# Designing a minibinder for a Fido domain-containing protein

The target, a Fido domain-containing protein: MHSLTPEYLTALRFDGTQAATLRALGEYQGKQQLYAAQSPEALKGLRQIAVVESTESSNRLEGVVVAPSRLKSLVIRNAAPKSRSEQEIAGYRDALALIHESAAHMPFNEGVVLQLHTMLYRYMPQAGGRWKATNNDIIERHPDGTSRLRFQPVAAHLTPMAMADMTRHYATALDQHLADPLVLVPLAMLDFLCIHPFPDGNGRMSRLLTLLLLYHFDYAVGRYISLERIFEETKEGYYETLEASSQGWHQGQHDVKPWLDYFWGALLRAYREFEERVGTIERGRGSKGDRVRAEALGRTLPFSISEIEEACPGVSRDMVRLVLRAMKSEGLIESTGKGRGAKWRRTNQLGEK

The starting binder, 91 residues long: SDEALERALRELSDEEVDRIIEARIDRAVRLIFEEPIPPLEQFAVFYFLNFAGEHGKSPALRERGDEMWVRLLEKYREGNEERRRRERERR

A model of the two together, with the target as the first chain:
Amino acid sequence: MHSLTPEYLTALRFDGTQAATLRALGEYQGKQQLYAAQSPEALKGLRQIAVVESTESSNRLEGVVVAPSRLKSLVIRNAAPKSRSEQEIAGYRDALALIHESAAHMPFNEGVVLQLHTMLYRYMPQAGGRWKATNNDIIERHPDGTSRLRFQPVAAHLTPMAMADMTRHYATALDQHLADPLVLVPLAMLDFLCIHPFPDGNGRMSRLLTLLLLYHFDYAVGRYISLERIFEETKEGYYETLEASSQGWHQGQHDVKPWLDYFWGALLRAYREFEERVGTIERGRGSKGDRVRAEALGRTLPFSISEIEEACPGVSRDMVRLVLRAMKSEGLIESTGKGRGAKWRRTNQLGEK
Amino acid sequence: SDEALERALRELSDEEVDRIIEARIDRAVRLIFEEPIPPLEQFAVFYFLNFAGEHGKSPALRERGDEMWVRLLEKYREGNEERRRRERERR
């Protein structure tokens, strides 16, 4: 039963592409602290956007939406929820905040899983925090009224034992170093979803637990880039790879590679997005600005912004404009003309001898 | 800095605090909606607009900070969607 047994984990084999992906993720994880040393205000703003996107996307994957006009008030200002949809949003908001603030103090065990589900349902009339009492087959419904069985989870009467076994196998695999955390985390999510332990909220719980477990191993990108948004933007692959990797799961004859490849791809995309957003912050005033200054001061003839831009690959036109204006205010260069036809040149004050 | 701003706020009257915050909102609105800004500065503006909505002394100033935050999010999402559309078309 499960992707986390020693027998299953020690039999896993990965090809060269998968190894390269895991290496890239390790390099991104190692770089995270460089990004955290950049503009604190920009990083705080980015975290705020990530929390909004996480809360909105995870609920929208389950068909729960709120008006955009309510989003800031509900998610950032902790406004009291006014509807059932807002109650579900607010529960996710609170559970997510707990994980962001306290992940190091939240071990992966049955108690923490139940407590997170209690929090997810905090504002709902029905209490959370209890395993399912009846079977809860996963059914795909089609627009024409037909349906199919997508997956049959662990039966309700077996669910408490299955959850105990899963968390025990996870802890054993970690303690005995049977697989890398980047293998264990997505497999724990697959096994959780195959058990499907709650009457409702299993999808949102799996996404919350994904963040919790990633943070235990310092894969912190989810604090800045919403993984839930990425899952939603790629939801066809998300659902298809989970279904593909669930086939044969009850007999331990399933193939986890489709789900692992999807999960690593989503995490890699989150790190690429983070680097793109923070990289422009990291070097906006440093080496890029120094290259623009050097290029401008090295010219003896008048030059245009476009000429500097062409000479400084990887530096945006807006950055070139900013640096040239700063140099002008410092008295190093001067400009003539207006708008796009403006020319720039070194001042005679530098050349006077 | 945040620390310098927080220290100054503790030593000022409510009216003085609101004047300082309002001047920064006016600058942020101009940067977001009237002038091009570098993408890297946009996230710091999100933080400040939220700060204004949290620490503004008058209800009107707090509401203005929060309203501008929402409008900036809308602008941010529109820009991201346009960029993703262009990337798909290049493939």

The site is a helical surface where the target's Leu46, Ile49 and Val52 lie among charged residues such as Glu56, Lys72, Arg77 and Arg277. The binder meets it mainly with its third and fourth helices. All structures and binding effects here are computed predictions, not measurements. Each step edits the best design so far and is compared with it.

1. Does the binder bind better with leucine in place of Phe46 and methionine in place of Arg77? No, it is predicted to bind far worse. Phe46 rests against target Ile49, and the binder's Arg77 forms a salt bridge with target Glu56. With the ring and the charge gone, no reliable pose emerges, though neither edit can be blamed alone.

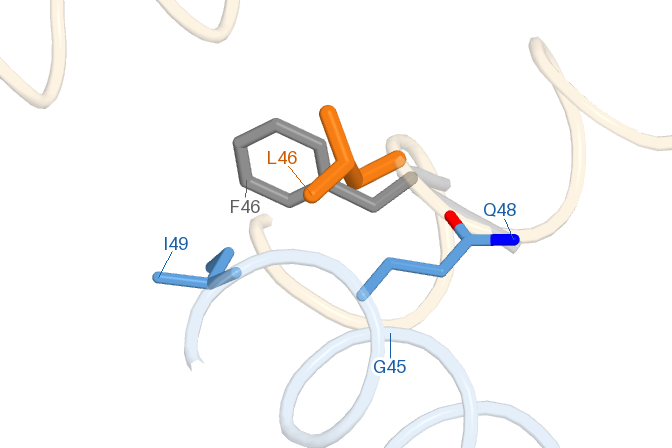
Leucine (orange) in place of Phe46 (gray), with target Gly45, Gln48 and Ile49 (blue). In every panel, a dashed line is a polar contact in that particular model; a bond that most other predictions lack is treated as absent in the text.

2. What is glutamate in place of Leu73 likely to do to binding? Likely diminish it. Leu73, in the fourth helix, brushes target Ile49 and Val52. Glutamate grazes only Ile49, and the pose shifts. A charge probably suits this hydrophobic patch poorly.

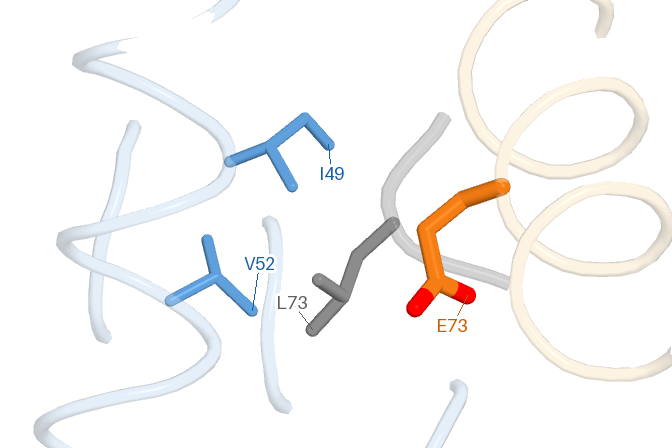
Glutamate in place of Leu73, with target Ile49 and Val52.

3. Would skipping phenylalanine in place of Glu54, together with arginine in place of Tyr76, mean missing a better binder? No, predicted binding falls sharply. Glu54 just reaches target Arg77, while Tyr76 lies against target Ile49 and hydrogen-bonds to target Arg277. The variant has no dependable pose. Losing a negative charge and adding a positive one near these arginines may both hurt.

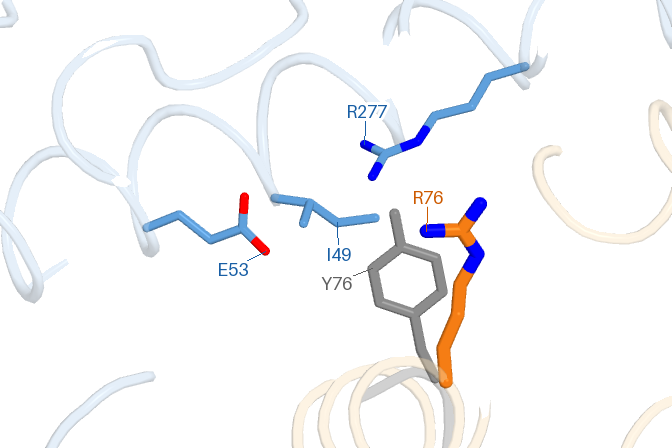
Arginine in place of Tyr76, overlaid on the earlier pose, with target Ile49, Glu53 and Arg277.

4. Does isoleucine in place of Leu73 improve binding? No, the prediction is worse. Leucine's light touch on target Ile49 and Val52 gives way to no lasting contact. Isoleucine is also hydrophobic, so shape and reach appear to matter here too.

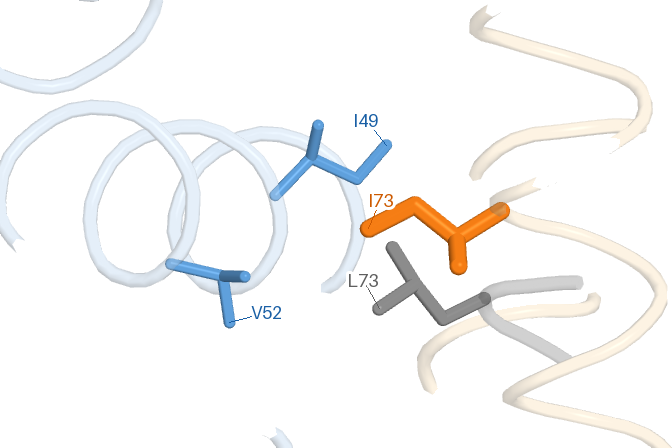
Isoleucine in place of Leu73, with target Ile49 and Val52.

5. What are tyrosine in place of Gly53 and phenylalanine in place of Trp69 likely to do? Likely weaken binding greatly. Phenylalanine keeps tryptophan's contacts with target Val52 and Lys72, while position 53 goes from skimming target Arg77 to skimming Lys72. The pose shifts, and the binder's Asn50 loses its hydrogen bonds to target Arg77. That loss may matter, but either edit could cause it.

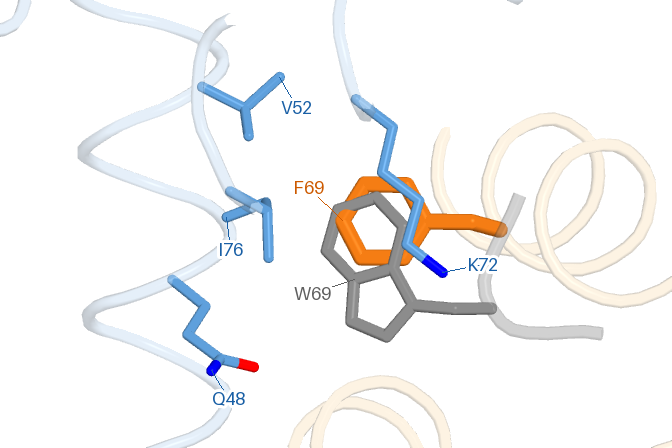
Phenylalanine in place of Trp69, with target Gln48, Val52, Lys72 and Ile76.

6. Would passing over valine in place of Phe46 mean missing a better binder? No, predicted binding declines. Valine still meets target Ile49 and adds Gly45, so the contacts alone do not explain the result. The larger ring may fill the space better, or suit the third helix better than a beta-branched residue.

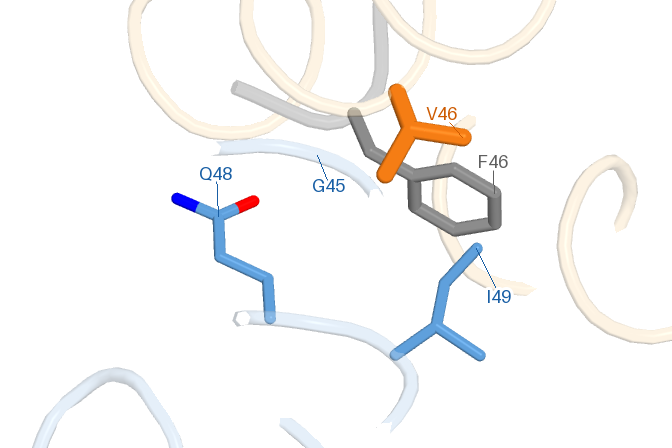
Valine in place of Phe46, with target Gly45, Gln48 and Ile49.

7. Is binding better with methionine in place of Ile37 and aspartate in place of Glu54? No, it is predicted to be about the same. Loop position 37 makes no stable contact either way. Aspartate turns a glancing contact with target Arg77 into a salt bridge, but the pair brings no net gain and is not kept.

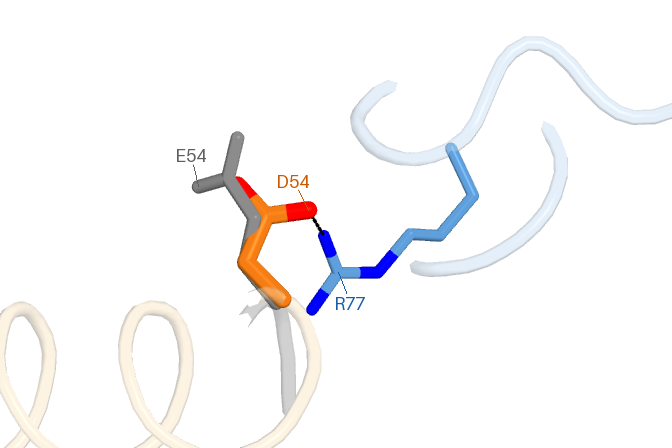
Aspartate in place of Glu54, with target Arg77 and the old binder overlaid on the new pose.

8. What is the likely effect of arginine in place of Tyr76 with tyrosine in place of Arg84? A large loss of predicted binding. No trustworthy pose is found. The edits remove Tyr76, which meets target Ile49 and Arg277, and Arg84, which pairs with target Glu233 despite nearby Arg229. Arginine at 76 recurs from step 3, making it a suspect, though it is never tested alone.

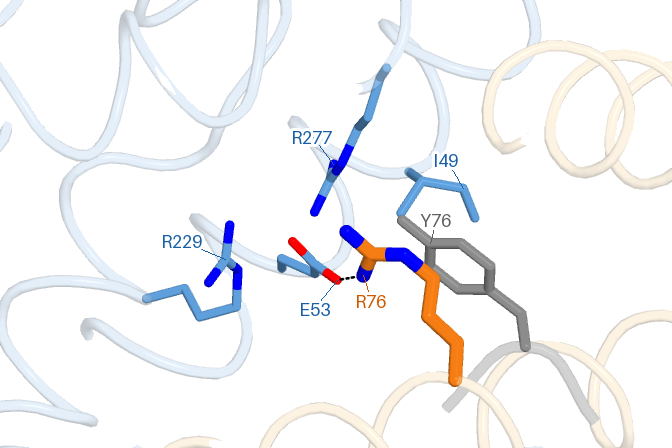
Arginine in place of Tyr76, with target Ile49, Glu53, Arg229 and Arg277.

9. Would leaving out arginine in place of Glu63 and leucine in place of Lys75 mean missing a better binder? Yes, predicted binding is far better, and both edits carry forward. Neither fourth-helix position holds a target contact before or after. The pose shifts: the binder's Ile37 meets target Glu276, its Leu40 meets Gln38 and Ala42, and its Arg83 leaves the like-charged Arg277. The benefit seems indirect and cannot be assigned to either edit.

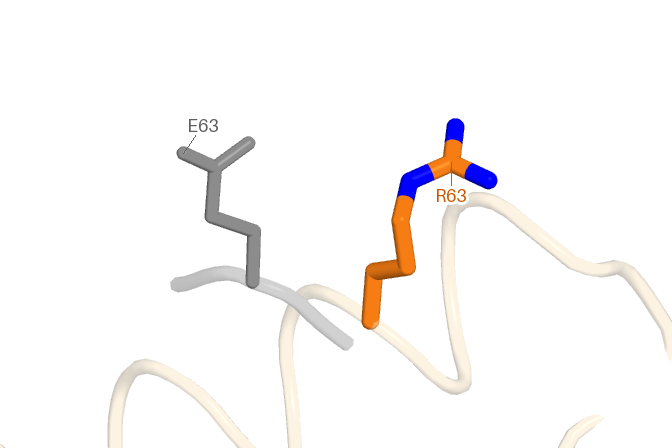
Arginine in place of Glu63, with the old binder overlaid on the new pose and no target residue close enough to draw.

10. Does lysine in place of Leu12 strengthen binding? No, it is predicted to weaken it. Neither side chain at this loop position engages the target, yet the pose moves, parting the binder's Ile37 from target Glu276 and its Val70 from target Pro68. Leucine may help support the binder's own fold.

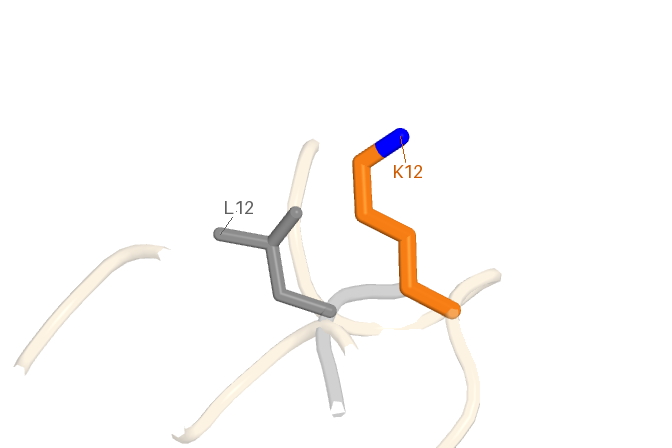
Lysine in place of Leu12, with the old binder overlaid on the new pose and no target residue close enough to draw.

11. What are tyrosine in place of Ala44 and glutamine in place of Asn50 likely to do to binding? Likely reduce it. Tyrosine keeps alanine's contacts with target Glu41 and Ala42. Glutamine keeps the hydrogen bonds to target Lys72 and Arg77 and adds contact with Ile76. However, the binder's Leu40 and Phe43 lose some packing, so the added bulk may unseat the third helix.

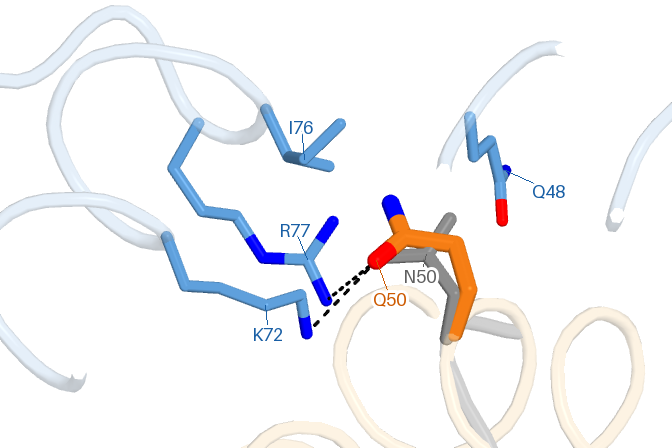
Glutamine in place of Asn50, with target Gln48, Lys72, Ile76 and Arg77 and the old binder overlaid on the new pose.

12. Would setting aside valine in place of Gln42 mean missing a better binder? Yes, it is predicted to bind better and is kept. This third-helix position has no persistent target contact with either residue. In the shifted pose, the binder's Tyr47 gains target Gly45 and Gln48, and its Trp69 trades Gln48 for Ile49. The effect is probably indirect.

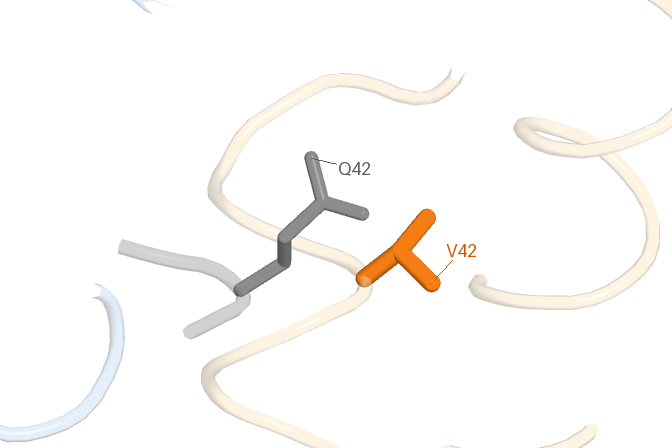
Valine in place of Gln42, with no target residue close enough to draw.

13. Does the binder do better with glutamine in place of Arg7? No, predicted binding is about the same, and Arg7 stays. Neither residue at this first-helix position holds on to the target, which fits the lack of change.

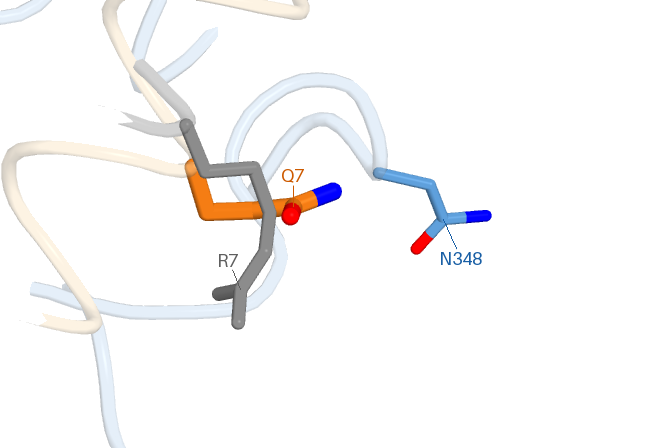
Glutamine in place of Arg7, with target Asn348.

14. What are tyrosine in place of Arg24 and tryptophan in place of Leu73 likely to do? Likely enhance binding, and both carry forward. Position 24, in the second helix, makes no regular target contact either way. Where leucine only brushes target Ile49 and Val52, tryptophan presses against both and reaches Glu53, Pro68 and Leu71. Its broad ring plausibly fills space that leucine, isoleucine and glutamate leave open.

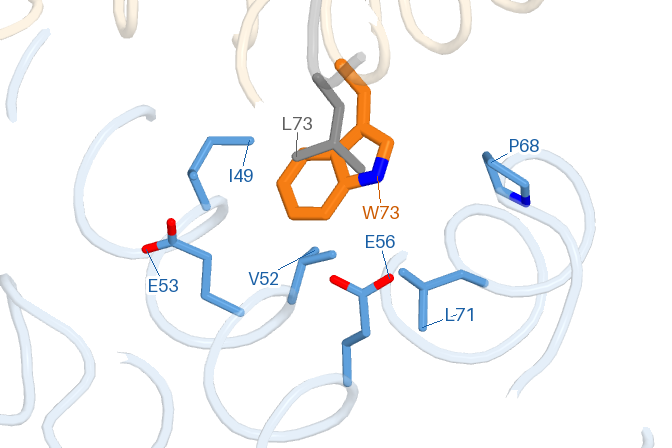
Tryptophan in place of Leu73, with target Ile49, Val52, Glu53, Glu56, Pro68 and Leu71.

15. Would forgoing arginine in place of Tyr24 mean missing a better binder? No, predicted binding is about the same, so Tyr24 stays. Neither residue keeps in touch with the target. Because this reversal leaves Trp73 intact, it points to tryptophan as the source of the gain in step 14.

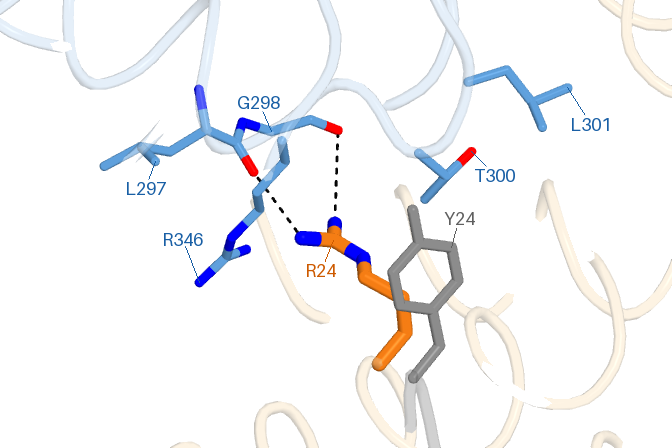
Arginine in place of Tyr24, with target Leu297, Gly298, Thr300, Leu301 and Arg346.

The best design overall comes from step 14 and carries Tyr24, Val42, Arg63, Leu75 and Trp73. It is predicted to bind far better than the start, with a confidently modelled interface.

Its sequence: SDEALERALRELSDEEVDRIIEAYIDRAVRLIFEEPIPPLEVFAVFYFLNFAGEHGKSPALRRRGDEMWVRLWELYREGNEERRRRERERR

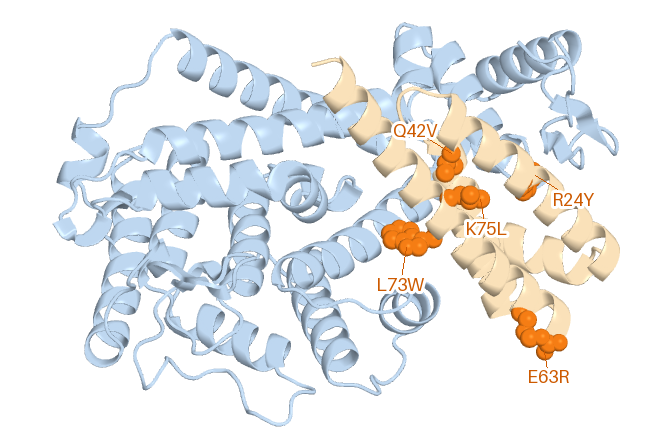
The final complex, with the target pale blue, the binder pale orange and side chains that differ from the start as orange spheres.

The predictions favor large aromatic side chains around target Ile49 and Val52: the binder's Phe43, Phe46, Trp69, Tyr76 and especially Trp73. Beside them, its Leu40 covers target Ala42, Leu43 and Leu46. At the polar rim, the binder's Asn50 and Asp66 answer target Lys72 and Arg77, while its Arg77 and Arg84 pair with target Glu56 and Glu233. Away from the interface, the predictions favor Leu12, Val42, and Arg63 together with Leu75.

They disfavor valine at 46, glutamate or isoleucine at 73, and lysine at 12. Arginine at 76, a smaller ring at 69, loss of the arginine at 77 or 84, and extra bulk at 44, 50, 53 or 54 also look risky, though each is tested only alongside another edit.